How does an antibody grip a surface that is both greasy and charged? The target, a carrier domain-containing protein from the Terrabacteria group, presents a tryptophan and an isoleucine on one helix, close to a lysine, several acidic side chains and a loop with exposed backbone. A binder that covers such a site displaces water, and must offer the buried polar groups something in return.

Target sequence: MSLLARVTFCLCSQFMGSQSMSSVLDRITQLIDENLEVDGQPLGRPLDIDINIADAGVPSGDIIAFWKLVNEEFGIEISGEDFAELLTVRSLIKYLETHAG

Starting antibody Fv: VH: EVQLQESGPSLVKPSQTLSLTCSVTGDSVTKYSRSWIRKFPGNKLEYMGYISPKDKTKYHPSLKSRISITRDTSKNQYYLQLNSVTTEDTATYYCARYGRDYWGQGTSVTVSS VL: DIVLTQSPATLSVTPGDSVSLSCRASQSIIEGLHWYQQKSHESPRLLIKYADDLVSGIPSRFSGSGSGTDFTLSINSVETEDFGMYFCQQIFRRPLTFGGGTKLEIK

Backbone model:
Amino acid sequence: MSLLARVTFCLCSQFMGSQSMSSVLDRITQLIDENLEVDGQPLGRPLDIDINIADAGVPSGDIIAFWKLVNEEFGIEISGEDFAELLTVRSLIKYLETHAG
Amino acid sequence: EVQLQESGPSLVKPSQTLSLTCSVTGDSVTKYSRSWIRKFPGNKLEYMGYISPKDKTKYHPSLKSRISITRDTSKNQYYLQLNSVTTEDTATYYCARYGRDYWGQGTSVTVSS
Amino acid sequence: DIVLTQSPATLSVTPGDSVSLSCRASQSIIEGLHWYQQKSHESPRLLIKYADDLVSGIPSRFSGSGSGTDFTLSINSVETEDFGMYFCQQIFRRPLTFGGGTKLEIK
């Protein structure tokens, strides 16, 4: 399956999610795609949800900006200390599924 | 337009339970975390706690044994219950939305014999 | 608990003056600081999020700066409606805490 076909499939899945309420996974994937880079490159598709974004090399300033964006997206205020314990994508998704709508 | 409005008693006797209501209009009470903040005489503000969109609560540790924050989605309201009050609980109580971008007008509560 | 120390406690100025209000945290809170204004008989109003993000609808004469432990709210050319109390709040560590406030009053 070509890279272009995989990108097209991901976009279709996101549109289908928007028709019924986007999952936390879809919403976090969107924020990551739009806002996080390592050396000018996105973290990639498919996203490895076990990735730790600090260990992957995302600059600390961008991680702080991402924290702000997550709070705004989900209408909750994760403290900075709590967010620092949620730097794997899986842990962040689990937290948001438990606490946010 | 989003509005929050506190209501409840202005005078409560020591050892009683303080119960306050925040009525929300203009958005759903389930859309954002909802919080209670109080301002003591002398301008000291305290973040008391919140309830999340999924009914998870976090409370200030000093209040955890006697505070309860709940909501009623059908009335678009959320509530503060503070048990066993003392004169040290005399304050103006505010309800606020998540990032504190919207606040109620505040309600003054005096705890006195 | 993280203590926020605001200084000065009172700042007396003439409209048109430019001022800076200080908030110092007892430990690093990175950029996890909000600023509020509270005028007499009103509720607090959020001015600035995350140290330097000006809230929509707040006049551009307000700005915030700082990171770590030292934060500043600046008002360029104070207007008569700006007098009142100013509070900082940290959202880095629970319990979330506020500073003691700075009163901005007319000289």

Residues are numbered sequentially along each chain. Every structure and outcome here is a computed view of the interface, and none comes from a laboratory measurement. Each design is made from the best so far, the incumbent, and compared with it.

## Light-chain Y50Q

Can glutamine stand in for tyrosine in CDR-L2? Light-chain Y50Q is strongly disfavored by the calculation, and the starting design remains the incumbent. The tyrosine lies against target W67 and K68 and hydrogen-bonds to target N71. Glutamine can also form hydrogen bonds, but it has no broad aromatic face, which may be what this helix needs. The variant cannot be placed reliably, so its own contacts are unknown.

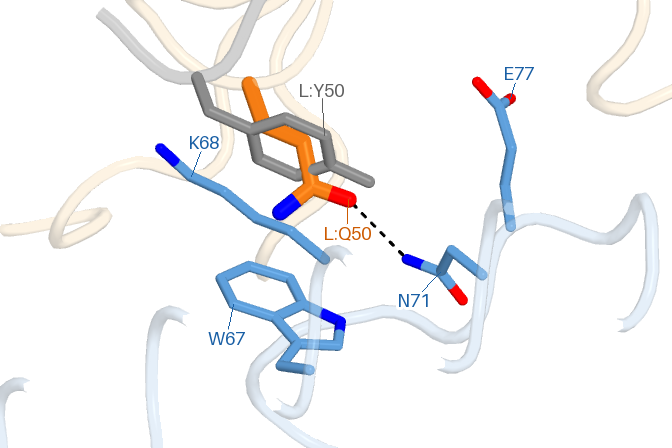
Light-chain Y50Q beside target W67, K68, N71 and E77, with the old side chain gray, the new one orange and target residues blue. In every panel, a dashed line is a polar contact in that particular model; only those that persist from model to model count as bonds in the text.

## Heavy-chain S33H

What happens when a small serine in CDR-H1 becomes a histidine? Heavy-chain S33H is predicted to bind better and becomes the incumbent. Like serine, histidine makes a backbone-to-backbone hydrogen bond with target G75 and rests against I76. It also reaches target E77, packing against it and hydrogen-bonding to its backbone. The gain probably comes from a ring that covers more of the loop while satisfying a polar group there.

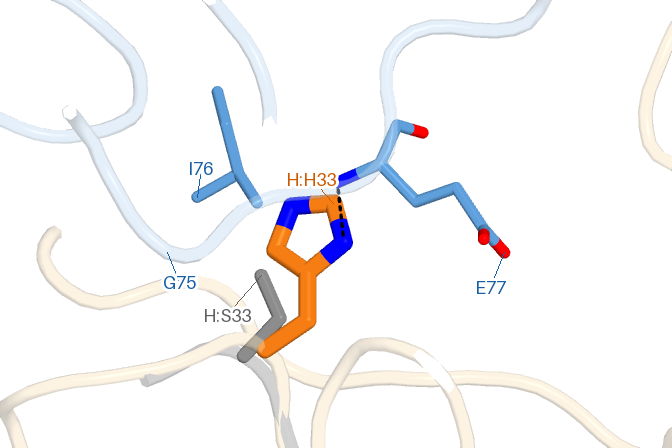
Heavy-chain S33H with target G75, I76 and E77.

## Heavy-chain K56E/light-chain Y50I

How does a charge reversal in CDR-H2 fare alongside an aliphatic residue in CDR-L2? Heavy-chain K56E/light-chain Y50I is predicted to be severely damaging, and neither substitution is kept. In the incumbent, the lysine touches target T98 and H99, while the tyrosine engages target W67, K68 and N71. No dependable arrangement emerges for the variant. Isoleucine lacks tyrosine's ring and hydroxyl, and glutamate brings negative charge toward an acidic site, so either could be responsible.

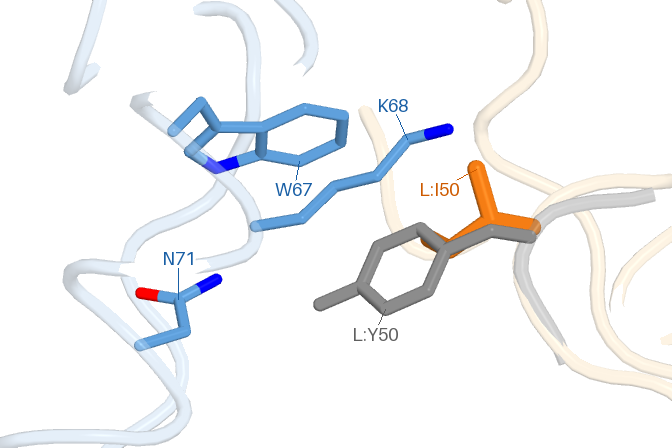
Light-chain Y50I laid onto the earlier design's pose, with target W67, K68 and N71.

## Light-chain I91V

Does removing a single carbon from CDR-L3 matter? Light-chain I91V is favored by the calculation and is carried forward. Valine packs against target W67 and E77 and shares a backbone hydrogen bond with target G80, just as isoleucine does. The smaller branched side chain may fit more comfortably, but the contacts do not explain the improvement.

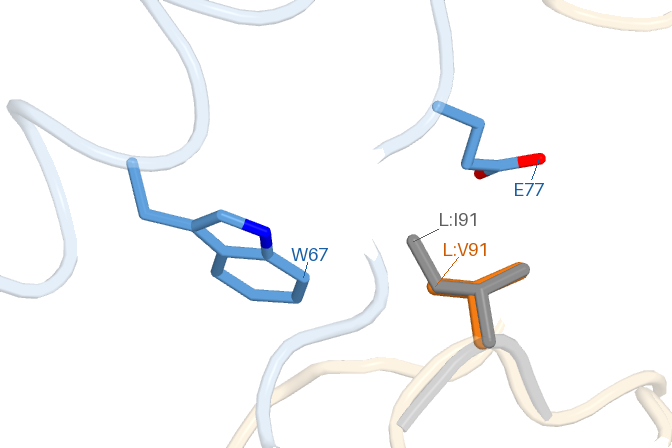
Light-chain I91V with target W67 and E77.

## Heavy-chain K54T/light-chain R93Y

What if basic residues in CDR-H2 and CDR-L3 give way to neutral ones bearing hydroxyls? Heavy-chain K54T/light-chain R93Y is a poorer predicted binder, so the incumbent stays. Threonine keeps lysine's packing with target T98, H99 and A100, and hydrogen-bonds to the backbone of T98 and H99. Tyrosine still touches target E81 but cannot form arginine's salt bridge.

Other contacts shift too: light-chain F92 gains contact with target W67 as light-chain I30 loses it, and light-chain V91 loses its backbone bond to target G80. The cost cannot be assigned to either substitution alone.

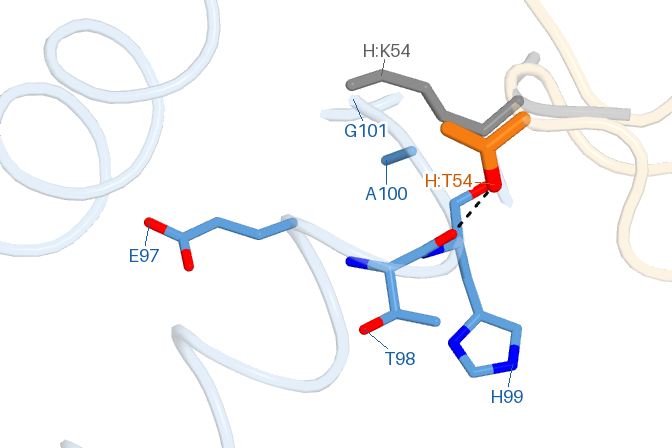
Heavy-chain K54T with target E97, T98, H99, A100 and G101.

## Heavy-chain K56H

Would a ring serve in place of a flexible lysine in CDR-H2? Heavy-chain K56H is expected to hurt and is dropped. Lysine lies along target T98 and H99. Histidine retains the H99 contact but trades packing on T98 for a hydrogen bond to its backbone, while heavy-chain K54 gains a bond to the backbone of target E97. Extra hydrogen bonds need not mean a better design, and here the loss of lysine's reach or charge may outweigh them.

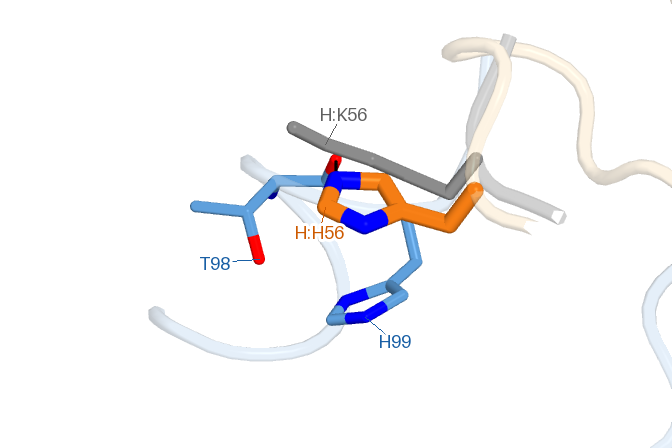
Heavy-chain K56H with target T98 and H99.

## Light-chain I30M/R93K

What follows from conservative substitutions in CDR-L1 and CDR-L3 together? Light-chain I30M/R93K is predicted to bind worse, leaving the incumbent in place. Isoleucine touches target I64 and W67, whereas methionine touches only I64. Lysine preserves arginine's packing and salt bridge with target E81. The lost tryptophan contact is a plausible cause, although this design does not separate the two substitutions.

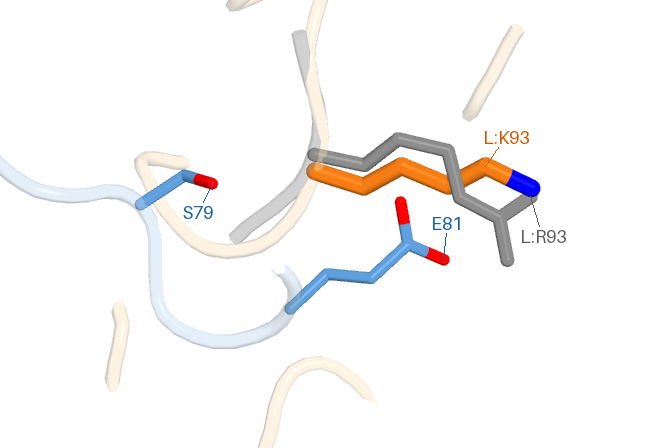
Light-chain R93K with target S79 and E81.

## Heavy-chain R100F

How does CDR-H3 respond when arginine becomes phenylalanine? The calculation disfavors heavy-chain R100F, and arginine stays. Its salt bridge with target E77 disappears in the variant, and phenylalanine finds no lasting contact in exchange. Heavy-chain Y98 also loses a hydrogen bond to target E72. A nonpolar ring seems a poor partner for this acidic patch.

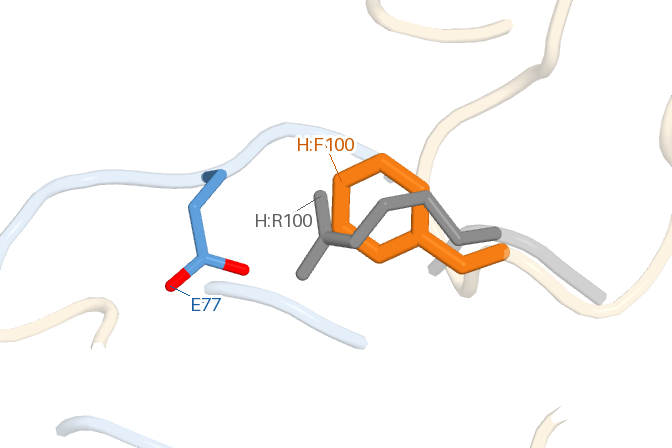
Heavy-chain R100F with target E77.

## Heavy-chain Y98S/light-chain E31D

What comes of shortening side chains in both CDR-H3 and CDR-L1? Heavy-chain Y98S/light-chain E31D is a much poorer predicted binder and is set aside. Tyrosine spreads across target N71, E72, G75, I76 and E77, while serine offers only a hydrogen bond to the G75 backbone. Aspartate maintains glutamate's salt bridge with target K68.

Heavy-chain R100 gains a salt bridge with target E72, but other binder residues lose contacts with target W67, E81 and H99. Removing the ring is the likelier cause, though neither substitution is tested alone.

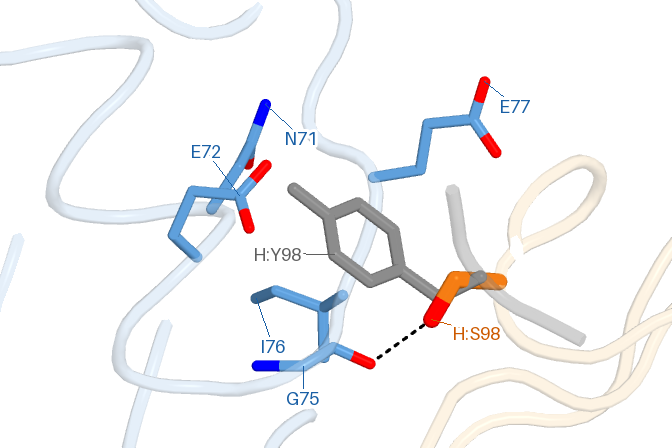
Heavy-chain Y98S with target N71, E72, G75, I76 and E77.

## Light-chain I30W

What does a bulky tryptophan do in CDR-L1? Light-chain I30W is predicted to be tolerated, with no clear gain or loss, so the incumbent keeps isoleucine. Tryptophan preserves the contacts with target I64 and W67 and extends to G80 and A84. There appears to be room for a large hydrophobic group, but covering more surface brings no evident reward.

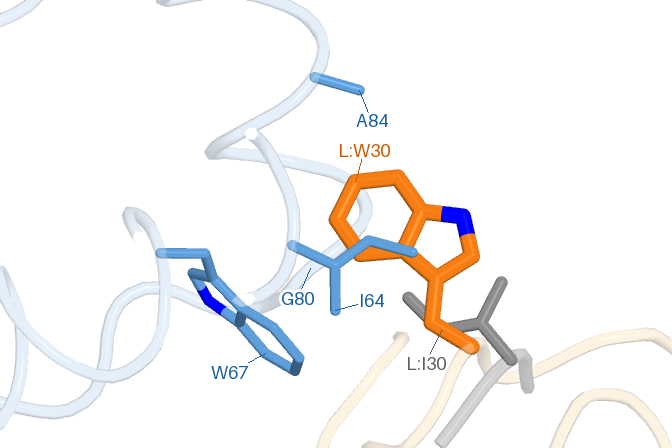
Light-chain I30W with target I64, W67, G80 and A84.

## Heavy-chain G99M

What if the glycine in CDR-H3 acquires a long side chain? Heavy-chain G99M is predicted to be advantageous and joins the incumbent. Glycine has no consistent contact with the target, and methionine only grazes target E77. Elsewhere, light-chain H34 gains a hydrogen bond to target E77 and light-chain E31 packs against target K68, while heavy-chain Y98 gives up a hydrogen bond to target E72 and its packing on E77. The benefit may be indirect, through the way the loop and its neighbors settle.

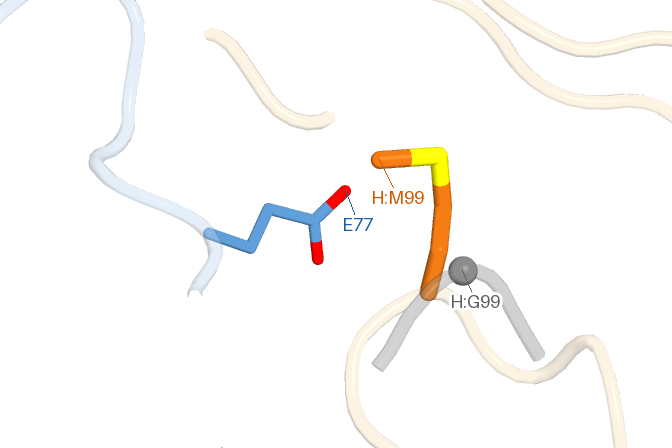
Heavy-chain G99M with target E77.

## Light-chain G32T

And if the glycine in CDR-L1 becomes threonine? Light-chain G32T is predicted to bind worse and is not retained. Glycine barely brushes target W67. Threonine packs against it, but light-chain I30 and V91 both lose their contact with that tryptophan. The added branch seems to hold the ring away from its existing partners.

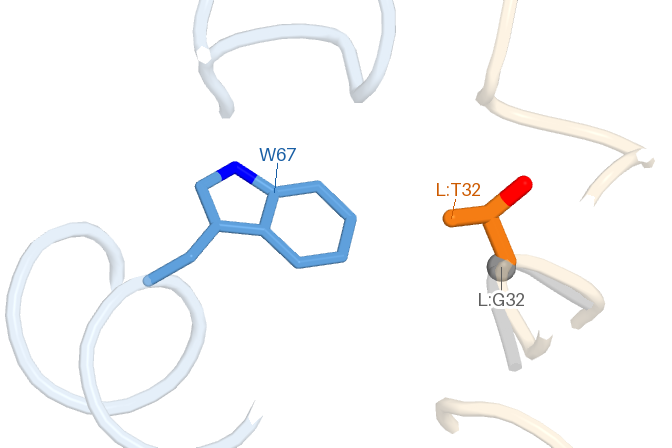
Light-chain G32T with target W67.

## Heavy-chain K56R/light-chain V91I

How does arginine in CDR-H2 combine with a return to isoleucine in CDR-L3? Heavy-chain K56R/light-chain V91I is predicted to bind about as well as the incumbent, which stays. Arginine touches target T98 and H99, where the incumbent's lysine now touches only H99. Isoleucine repeats valine's contacts with target W67, E77 and G80. Since valine is favored in the earlier comparison, a gain from arginine might offset a loss from isoleucine, but both could also be neutral in this setting.

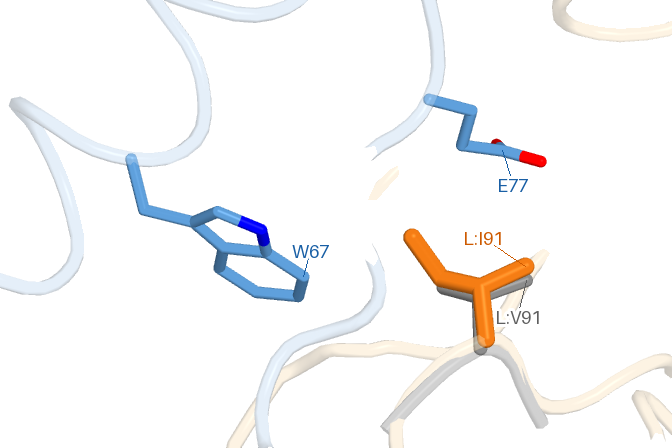
Light-chain V91I with target W67 and E77.

## Light-chain K49L

Does a substitution in the framework make a difference? Light-chain K49L is expected to hurt, and lysine is kept. Although outside the CDRs, it forms a salt bridge with target E72, whereas leucine makes no persistent contact. Heavy-chain M99 picks up target N71, but light-chain E31 loses its packing against target K68. Removing a charge partner for the target's glutamate is the simplest explanation.

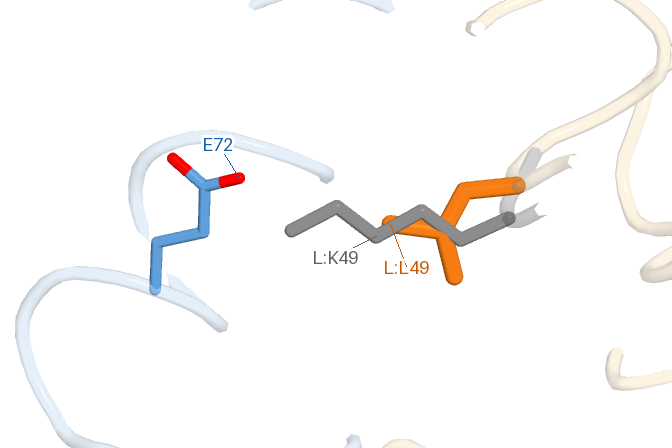
Light-chain K49L with target E72.

## Heavy-chain Y32D

Can aspartate take the place of tyrosine in CDR-H1? Heavy-chain Y32D is predicted to bind far worse, and the incumbent stands. Tyrosine rests on target G75, where the absence of a side chain lets a flat ring approach the backbone. The variant has no trustworthy pose to inspect. It may suffer from losing that cover, from adding a carboxylate near an acidic surface, or from both.

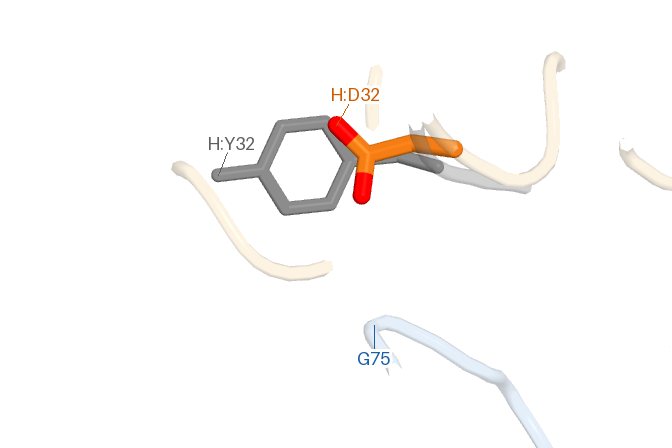
Heavy-chain Y32D with target G75.

## Light-chain G32R

What about a long, flexible, positive side chain at the CDR-L1 glycine? Light-chain G32R is heavily disfavored by the calculation, so glycine remains. Glycine sits just within reach of target W67, while the arginine variant cannot be positioned with any certainty. Taken with the threonine result, this suggests a shortage of space, however attractive a positive charge may look against an acidic target.

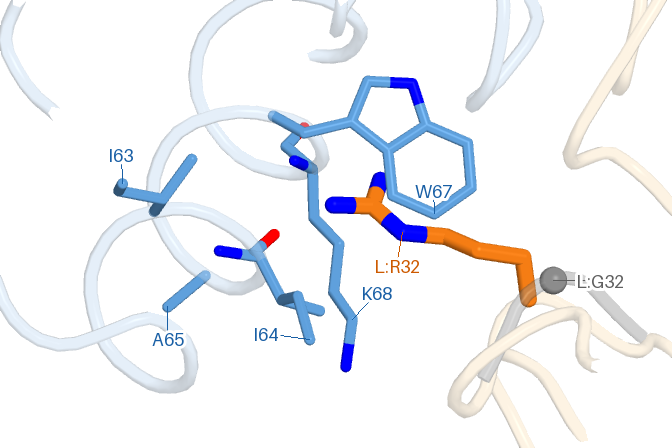
Light-chain G32R laid onto the earlier design's pose, with target I63, I64, A65, W67 and K68.

## Heavy-chain Y98H/light-chain R93Q

What do histidine in CDR-H3 and glutamine in CDR-L3 do together? Heavy-chain Y98H/light-chain R93Q is a better predicted binder and becomes the incumbent. At this stage the tyrosine packs only against target G75 and I76. Histidine keeps those contacts, adds target E72 and hydrogen-bonds to the backbone of N71 and I76. Glutamine stays against target E81, replacing the salt bridge with a hydrogen bond, and heavy-chain M99 settles against target E77. A compact polar ring may suit the exposed backbone, but the credit belongs to the pair.

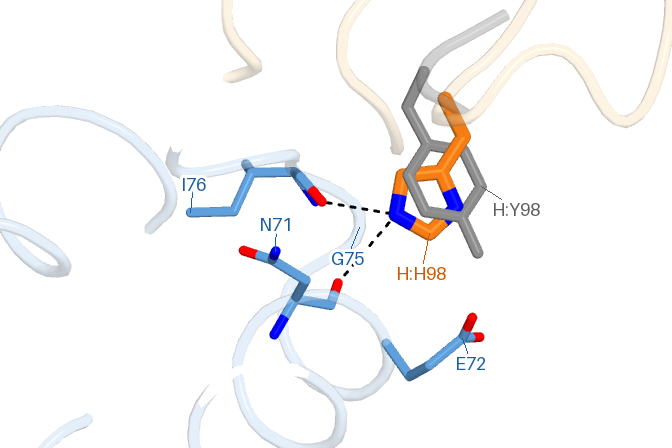
Heavy-chain Y98H with target N71, E72, G75 and I76.

## What this target wants

The best design overall carries heavy-chain S33H/Y98H/G99M and light-chain I91V/R93Q. It is predicted to bind far better than the starting design, and its interface is modelled with confidence.

Final sequence: VH: EVQLQESGPSLVKPSQTLSLTCSVTGDSVTKYHRSWIRKFPGNKLEYMGYISPKDKTKYHPSLKSRISITRDTSKNQYYLQLNSVTTEDTATYYCARHMRDYWGQGTSVTVSS VL: DIVLTQSPATLSVTPGDSVSLSCRASQSIIEGLHWYQQKSHESPRLLIKYADDLVSGIPSRFSGSGSGTDFTLSINSVETEDFGMYFCQQVFQRPLTFGGGTKLEIK

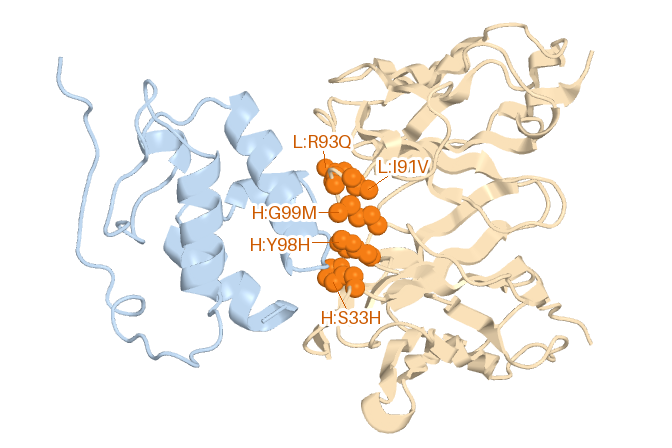
The whole final complex, with the target pale blue, the binder pale orange and side chains that differ from the start as orange spheres.

Around target W67, the predictions favor close packing without crowding. That means keeping aromatic light-chain Y50, small branched V91 and glycine at light-chain position 32. Light-chain position 30 accepts isoleucine or tryptophan, both of which reach target I64 and W67.

Along the target loop from G75 to E77, they favor rings: heavy-chain Y32 for cover, and heavy-chain H33 for packing and hydrogen bonding to the backbone. Heavy-chain H98 plays a similar part, though its advantage is seen only with light-chain Q93. Methionine is preferred to glycine at heavy-chain position 99, perhaps for its effect on neighboring residues.

For the target's acids, the predictions favor positive partners, with heavy-chain R100 facing E77 and light-chain K49 facing E72. The final model also pairs light-chain R94 with target D82 and light-chain E31 with target K68, while neutral glutamine can serve target E81. Near target H99, heavy-chain S52 and K54 bond to the backbone, and a long basic side chain appears to suit heavy-chain position 56.

The predictions argue against removing the rings at light-chain position 50 or heavy-chain positions 32 and 98, making the partners of target E72 and E77 nonpolar, and enlarging light-chain G32. A new contact is best judged together with whatever it displaces.